# Designing a Nanobody Against the Protein ApaG

The target was ApaG, a gammaproteobacterial protein annotated with cobalt and magnesium efflux; the chain used may be a single domain of it. Its sequence was:

Target: MRTDYPIEIKVVVDYLLEESEPRDNYYVFDYHVFIYNNSDKDIKLLSRQWVITDGNGHKKEVKGSGVVGEQPCIKKEDMFKYTSTANFSTPVGSIYGQYTMQVMETGELFDAPILPFRLAVPGVLH

The binder was a nanobody, a single antibody domain that recognizes its target mainly through three loops, CDR1, CDR2 and CDR3. Residues in both chains are numbered sequentially.

Starting design: QVQLQESGGGLVQAGGSLRLSCAASGSHVRFTFYGWYRQAPGKQRELVAAITYSGNTFYANSVKGRFTISRDNAANTVYLQMNSLKPEDTAVYYCNVDSTSFDRGHKEYWGQGTQVTVSS

All structures and outcomes here were computed, not measured: they are what a structure prediction model expects, and real binding may differ.

The site on the target was built mostly from strands, with a short helix and loops at its edge. It mixed acids (D14, E18, E19, D30, D78), lysines (K10, K75, K81) and greasy or aromatic side chains (V12, L16, Y26, F34, Y36, M79, F80). In the starting model, CDR1 placed the binder's R30 against E18, T32 against L16 and D30, and F33 against H32 and K81. CDR2 met D14 through Y53 and S54, V12 through N56, and F34 and M79 through F58. CDR3 brought D98 to K81 and T83, T100 to L16 and D30, F102 to E19, and H106 to T83.

Each step below began from the best design so far, which at first was the starting design.

1. The first step combined Y53L, F58S and D98S. In CDR2, Y53 packed on D14 and hydrogen-bonded to it through its backbone, while F58 packed on F34 and M79. In CDR3, D98 formed a salt bridge with K81 and a hydrogen bond to T83. Predicted binding was essentially unchanged, so the starting design was kept. L53 retained the backbone bond, S98 hydrogen-bonded to K81, and S58 had no steady contact. The binder also shifted, with Y37 and Q44 gaining contacts near F34 and Y36, which may have offset the lost packing.

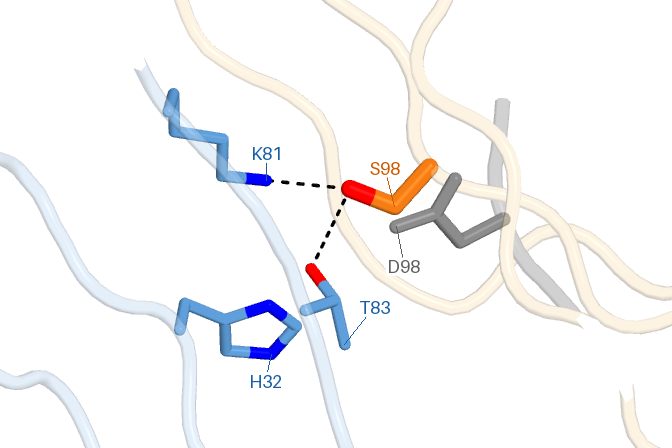
Close-up of D98S, with the old side chain in gray, the new one in orange and the target's H32, K81 and T83 in blue. Here and below, any dashes link polar atoms that lie close in one sampled model; the description keeps to bonds found in a majority of the models.

2. The next step joined Y53H, F58N and S101L. Y53 and F58 made the contacts just described, and S101 in CDR3 only grazed E19. Predicted affinity decreased, and the starting design stayed in place. The model gave no dependable placement, so new contacts could not be read. N58 lacked the ring that had packed on F34 and M79, but so did S58 in the previous step, so the cause remained open.

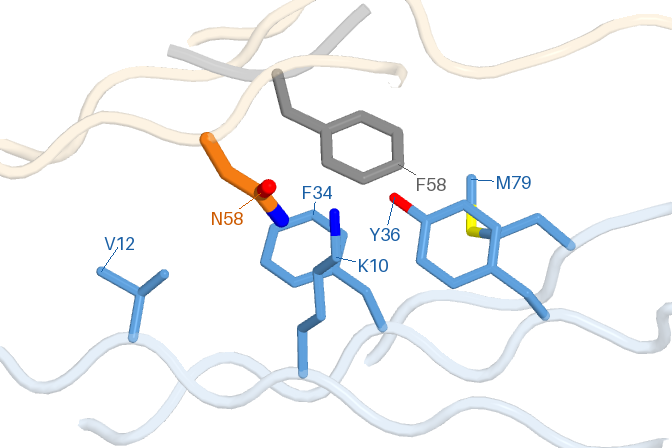
Close-up of F58N, with the target's K10, V12, F34, Y36 and M79.

3. Here F58Y was paired with S101Q. F58 lay against F34 and M79, and S101 sat at the margin near E19. The calculation disfavored the pair, and neither substitution was carried forward. Tyrosine kept an aromatic ring and added a polar hydroxyl, yet the complex was not placed with confidence. The known contacts do not explain the drop.

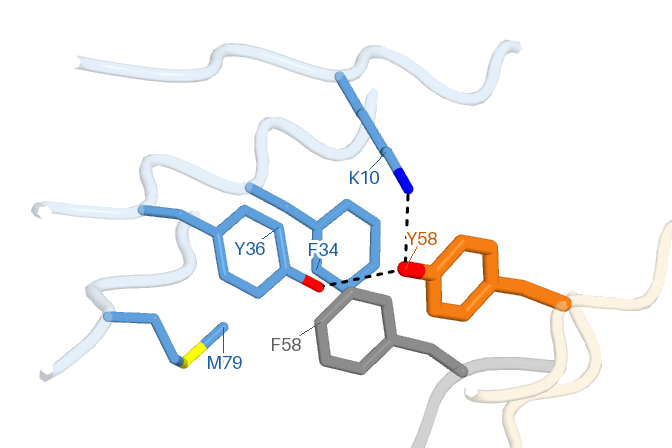
Close-up of F58Y, with the target's K10, F34, Y36 and M79.

4. This step made R30I, S101H and F102N. R30 packed on E18 and formed a salt bridge with it, S101 lightly touched E19, and F102 gave E19 a backbone hydrogen bond. Predicted binding came out about the same, and the starting design was retained. I30 and N102 made only slight contacts, H101 made none that lasted, and Y53 gained a hydrogen bond to E18. Since isoleucine carries no charge, the salt bridge was probably not decisive in this setting.

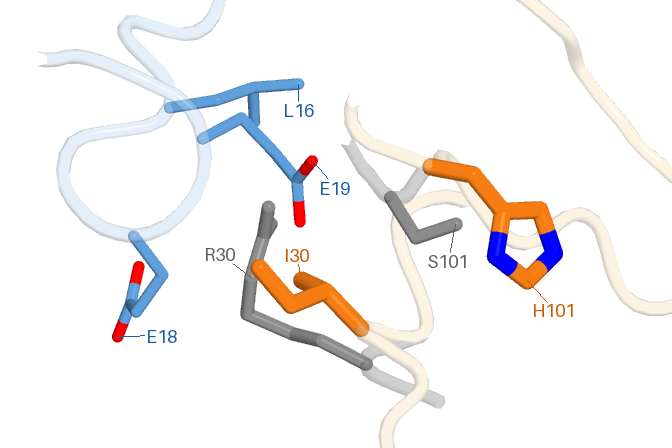
Close-up of R30I and S101H, with the target's L16, E18 and E19.

5. Three CDR3 substitutions followed: T100I, S101T and H106L. T100 packed on L16 and hydrogen-bonded to D30, S101 lay near E19, and H106 packed on T83. By the model, the variant was less likely to bind, so the starting design remained the reference. No reliable arrangement emerged. I100 could not replace the side-chain hydrogen bonding of threonine beside the acid D30, a plausible cost, though the three changes were not separated.

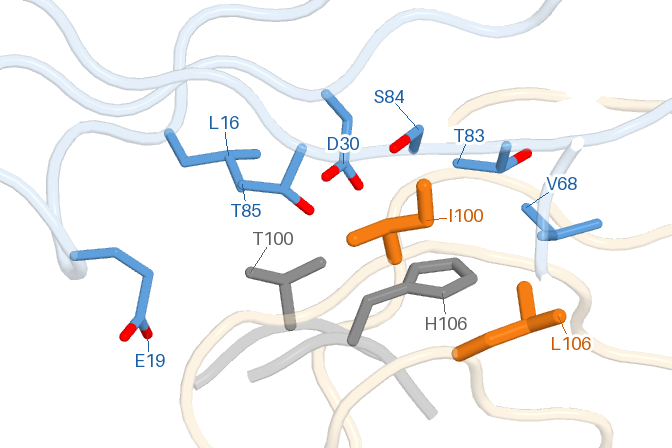
Close-up of T100I and H106L, the variant laid onto the earlier design's pose, with the target's L16, E19, D30, V68, T83, S84 and T85.

6. The substitutions F33Y and S54T came next. F33 in CDR1 packed on H32 and K81; S54 in CDR2 bonded to D14 through both its backbone and its side chain. Predicted binding was reduced, and F33 and S54 were kept. The new contacts were too uncertain to describe. T54 still had a hydroxyl, so one possibility is that the polar group added by Y33 suited its packing position poorly.

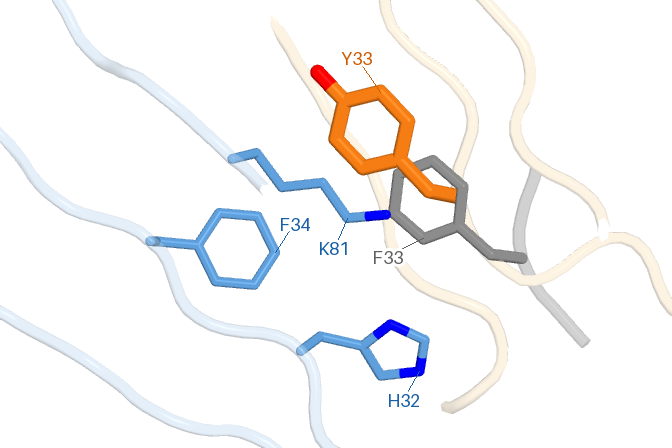
Close-up of F33Y, with the target's H32, F34 and K81.

7. This step placed two arginines in CDR2, N56R and F58R. N56 packed on V12, while F58 covered F34 and M79. Predicted affinity decreased, leaving the starting design in front. The model was unsure how the variant would sit. R58 brought positive charge to a region containing K10, so repulsion may have contributed, but N56R was changed at the same time.

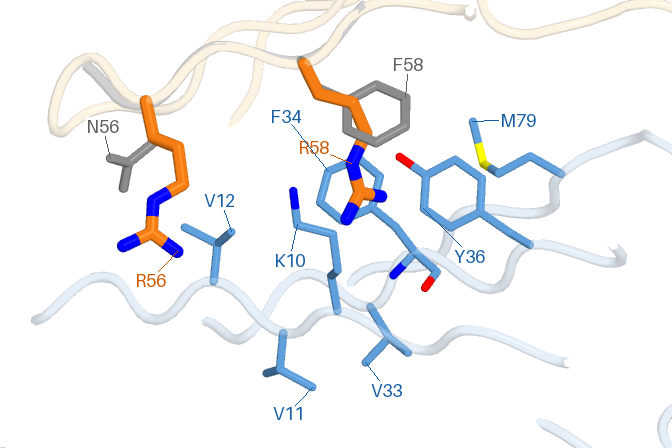
Close-up of N56R and F58R, the variant laid onto the earlier design's pose, with the target's K10, V11, V12, V33, F34, Y36 and M79.

8. In CDR1, R30Y was combined with F33E. R30 paired with E18, and F33 packed on H32 and K81. The calculation disfavored the variant, so both original residues stayed. Its placement was not trustworthy. E33 might have been expected to attract K81, but it also put a charge where a greasy ring had packed, which may have been the larger effect.

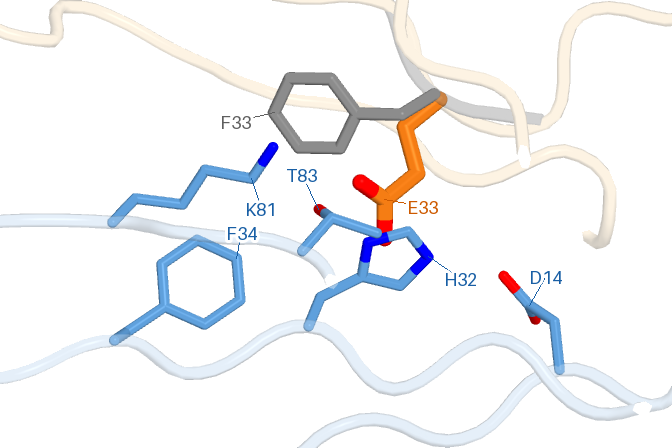
Close-up of F33E, the variant laid onto the earlier design's pose, with the target's D14, H32, F34, K81 and T83.

9. Neighboring CDR2 residues changed in Y53S and S54F. Both originals made backbone hydrogen bonds to D14; Y53 also packed on it, and S54 added a side-chain bond. The pair was less likely to bind, by the model, and was not adopted. With no firm pose, the fate of these bonds is unknown. F54 had no polar group to offer D14, which could account for part of the loss.

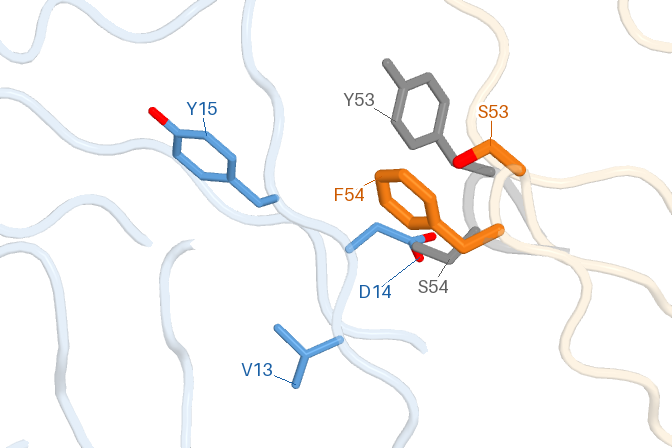
Close-up of Y53S and S54F, with the target's V13, D14 and Y15.

10. The following step tested Y53D, S54I and F102I. Y53 and S54 both engaged D14, and F102 reached E19 through its backbone. Predicted binding was reduced, and the starting design was again retained. The interface could not be modelled with confidence. D53 set a negative charge near the target's own D14, so repulsion is a reasonable suspect, though not an isolated one.

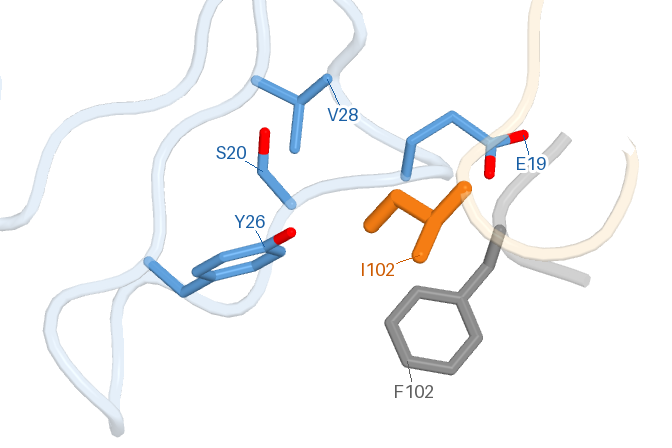
Close-up of F102I, with the target's E19, S20, Y26 and V28.

11. Two CDR3 positions changed in T100V and F102L. T100 packed on L16 and hydrogen-bonded to D30; F102 made its backbone bond to E19. Predicted affinity decreased, so neither change was kept. The new contacts remained unresolved. Valine is close to threonine in size but has no hydroxyl, so the loss of hydrogen bonding at D30 probably mattered, with F102L as a possible second cause.

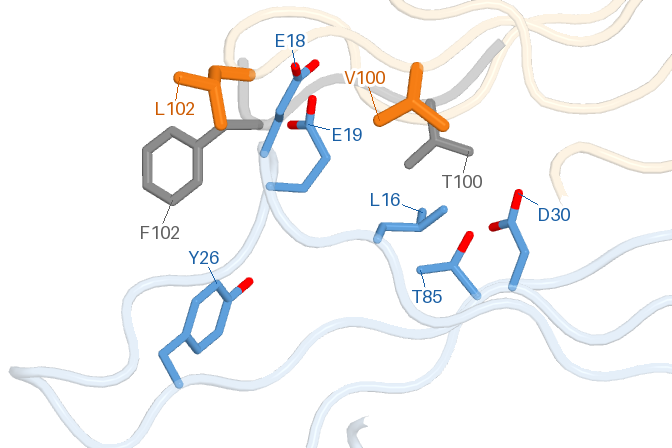
Close-up of T100V and F102L, the variant laid onto the earlier design's pose, with the target's L16, E18, E19, Y26, D30 and T85.

12. Arginine entered two loops through T52R and T100R. T52 in CDR2 packed on H32, and T100 touched L16 and D30. The outcome was disfavored by the calculation, and both threonines stayed. No settled pose was found. R100 could in principle have attracted D30, but arginine is much larger than threonine, and the added bulk may have been hard to fit at one or both positions.

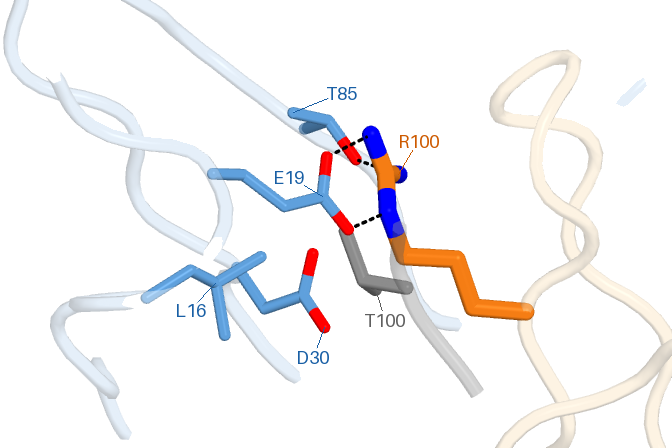
Close-up of T100R, with the target's L16, E19, D30 and T85.

13. This step paired S54L with F58W, both in CDR2. S54 hydrogen-bonded to D14, and F58 packed on F34 and M79. By the model, the variant was less likely to bind, and the starting design still stood. Its contacts could not be assigned. L54 could not supply a side-chain hydrogen bond to D14, a likely penalty, while the effect of the larger ring at position 58 cannot be separated.

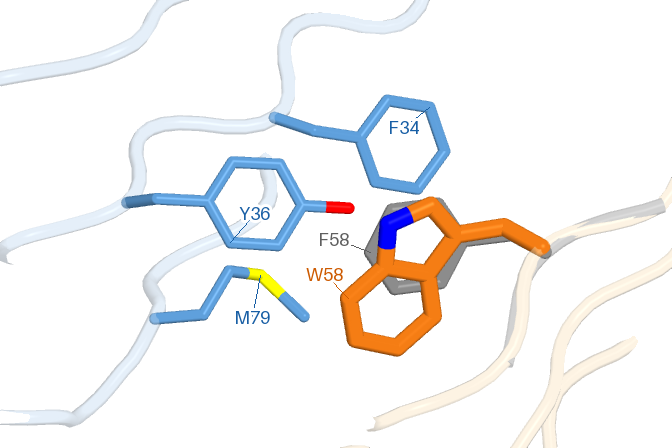
Close-up of F58W, the variant laid onto the earlier design's pose, with the target's F34, Y36 and M79.

14. F33I and F58E were made together. F33 packed on H32 and K81, and F58 on F34 and M79. Predicted affinity increased by a large margin, and the variant became the best design so far. I33 kept the same packing partners. E58 formed a salt bridge with K10, hydrogen-bonded to Y36 and still packed on F34. The binder shifted, moving the R30 salt bridge from E18 to D30. The new pairing of opposite charges at K10 is the clearest likely gain, although the two substitutions were not tested apart.

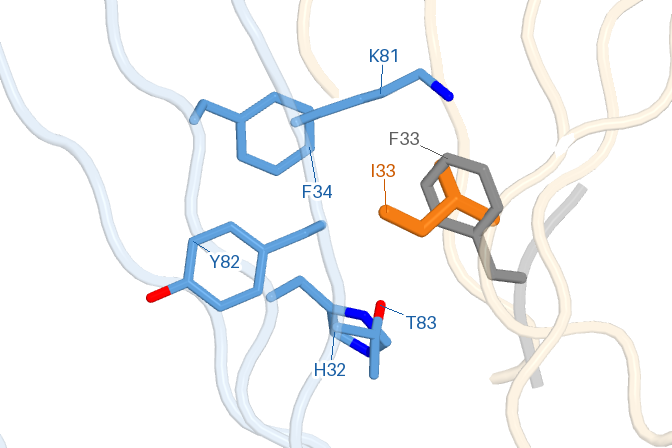
Close-up of F33I, with the target's H32, F34, K81, Y82 and T83.

15. From that design, N56V and F102R were introduced. N56 packed on V12 and hydrogen-bonded to D14; F102 now had no steady contact. Predicted binding was improved, and both changes were carried forward. V56 kept its packing on V12. R102 hydrogen-bonded to E19 through both backbone and side chain and packed on Y26. Positive charge beside the acid E19 probably helped, even though the shifted pose also left the binder's E46 near D78, a pairing of like charges.

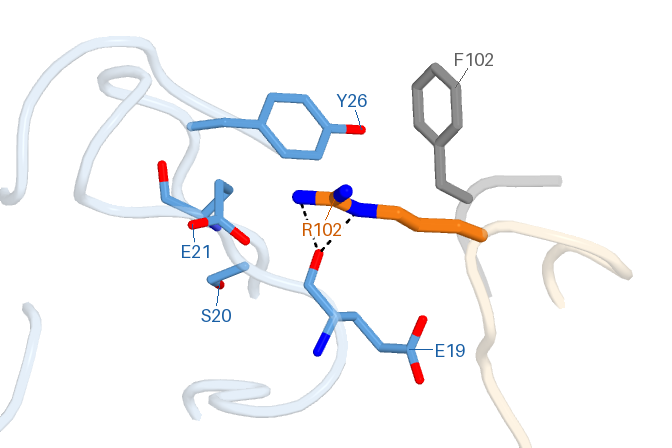
Close-up of F102R, the old binder laid onto the new pose, with the target's E19, S20, E21 and Y26.

16. The next step made Y53R and E58I. Y53 now only brushed D14, while E58 held K10 by a salt bridge, hydrogen-bonded to Y36 and packed on F34. The calculation disfavored the variant, so Y53 and E58 remained. This time the contacts were clear: R53 packed on D14 and gained a salt bridge with E18, while I58 packed on F34 and M79. The charge pairing lost at K10 probably outweighed the one gained at E18.

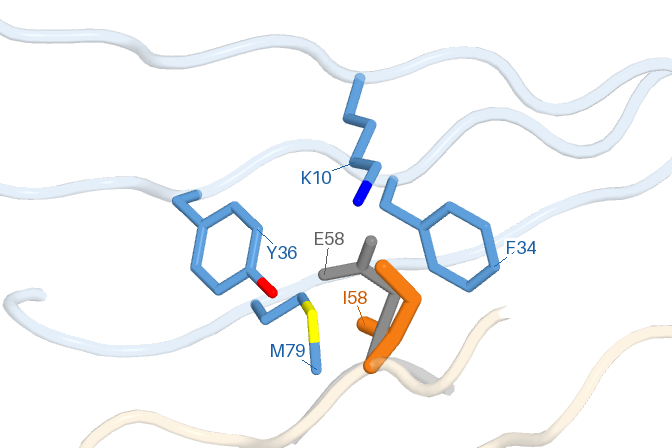
Close-up of E58I, with the target's K10, F34, Y36 and M79.

17. T32L, V56A and R102F were then combined. T32 packed on D30 and hydrogen-bonded to it, V56 packed on V12, and R102 engaged E19 and Y26. Predicted affinity decreased sharply, and all three original residues were kept. The model no longer placed the complex confidently. Leucine and phenylalanine removed polar or charged groups that had faced acids, which likely hurt, but the shares of the three changes are unknown.

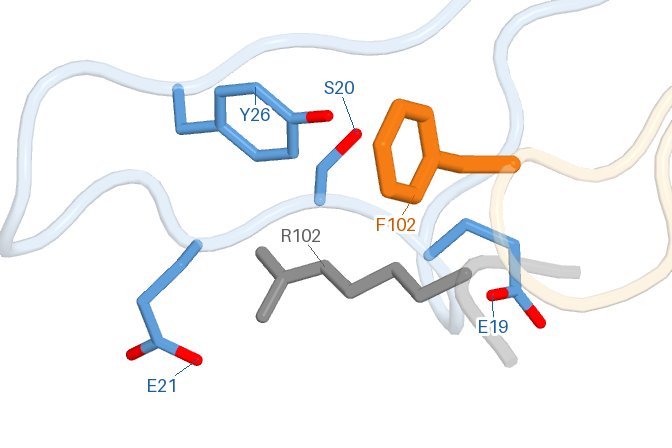
Close-up of R102F, the variant laid onto the earlier design's pose, with the target's E19, S20, E21 and Y26.

18. This step changed CDR3 through D98L, S101T and H106K. D98 lightly touched K81 and T83, S101 grazed E19, and H106 packed on T83. Predicted binding was improved, and the variant became the best design so far. L98 packed on T83, T101 stayed marginal, and K106 reached lightly toward V68, T83, S84 and T85. Contacts from N96 to K81 and from T100 to T85 were lost. The greasy contact of L98 may have helped, but the contacts explain the gain only in part.

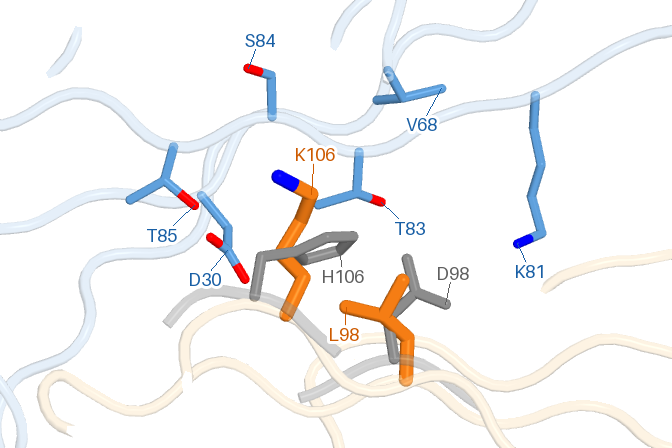
Close-up of D98L and H106K, with the target's D30, V68, K81, T83, S84 and T85.

That variant was the overall best, with a predicted affinity far above that of the starting design. It carried F33I, N56V, F58E, D98L, S101T, F102R and H106K.

Final design: QVQLQESGGGLVQAGGSLRLSCAASGSHVRFTIYGWYRQAPGKQRELVAAITYSGVTEYANSVKGRFTISRDNAANTVYLQMNSLKPEDTAVYYCNVLSTTRDRGKKEYWGQGTQVTVSS

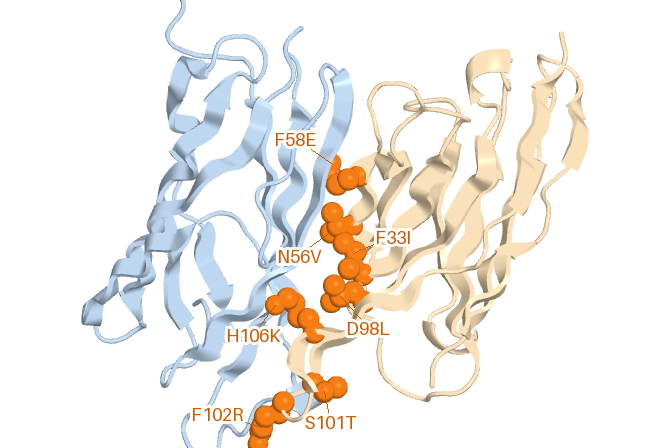
The whole final complex, with the target in pale blue, the binder in pale orange and the side chains that differ from the start as orange spheres.

What this target wants from a binder, as far as the predictions show, is opposite charge at its edges and compact packing between them. Position 58 favored glutamate, which paired with K10; aromatic, arginine and isoleucine variants there all fared worse in combination. Position 102 favored arginine beside E19 and Y26, whereas greasy replacements accompanied losses. R30 also paired with D14 and E18 in the final model, though R30I had cost nothing in the original setting.

Between these charges, position 33 favored isoleucine against H32, F34 and K81, and tyrosine or glutamate there came with poorer results. Valine at 56 suited V12. T32 and T100 are best kept for their hydrogen bonds to D30, and S54 is best left alone, since every variant containing a change there did worse. At the CDR3 edge, leucine at 98 and lysine at 106 were favored together, so their separate value is unknown; position 101 made only marginal contact throughout.

The predictions advise against placing negative charge near D14, positive charge near K10, or greasy side chains where a hydroxyl serves D30. Because most substitutions were tested in groups, these remain preferences to test one at a time, and then at the bench.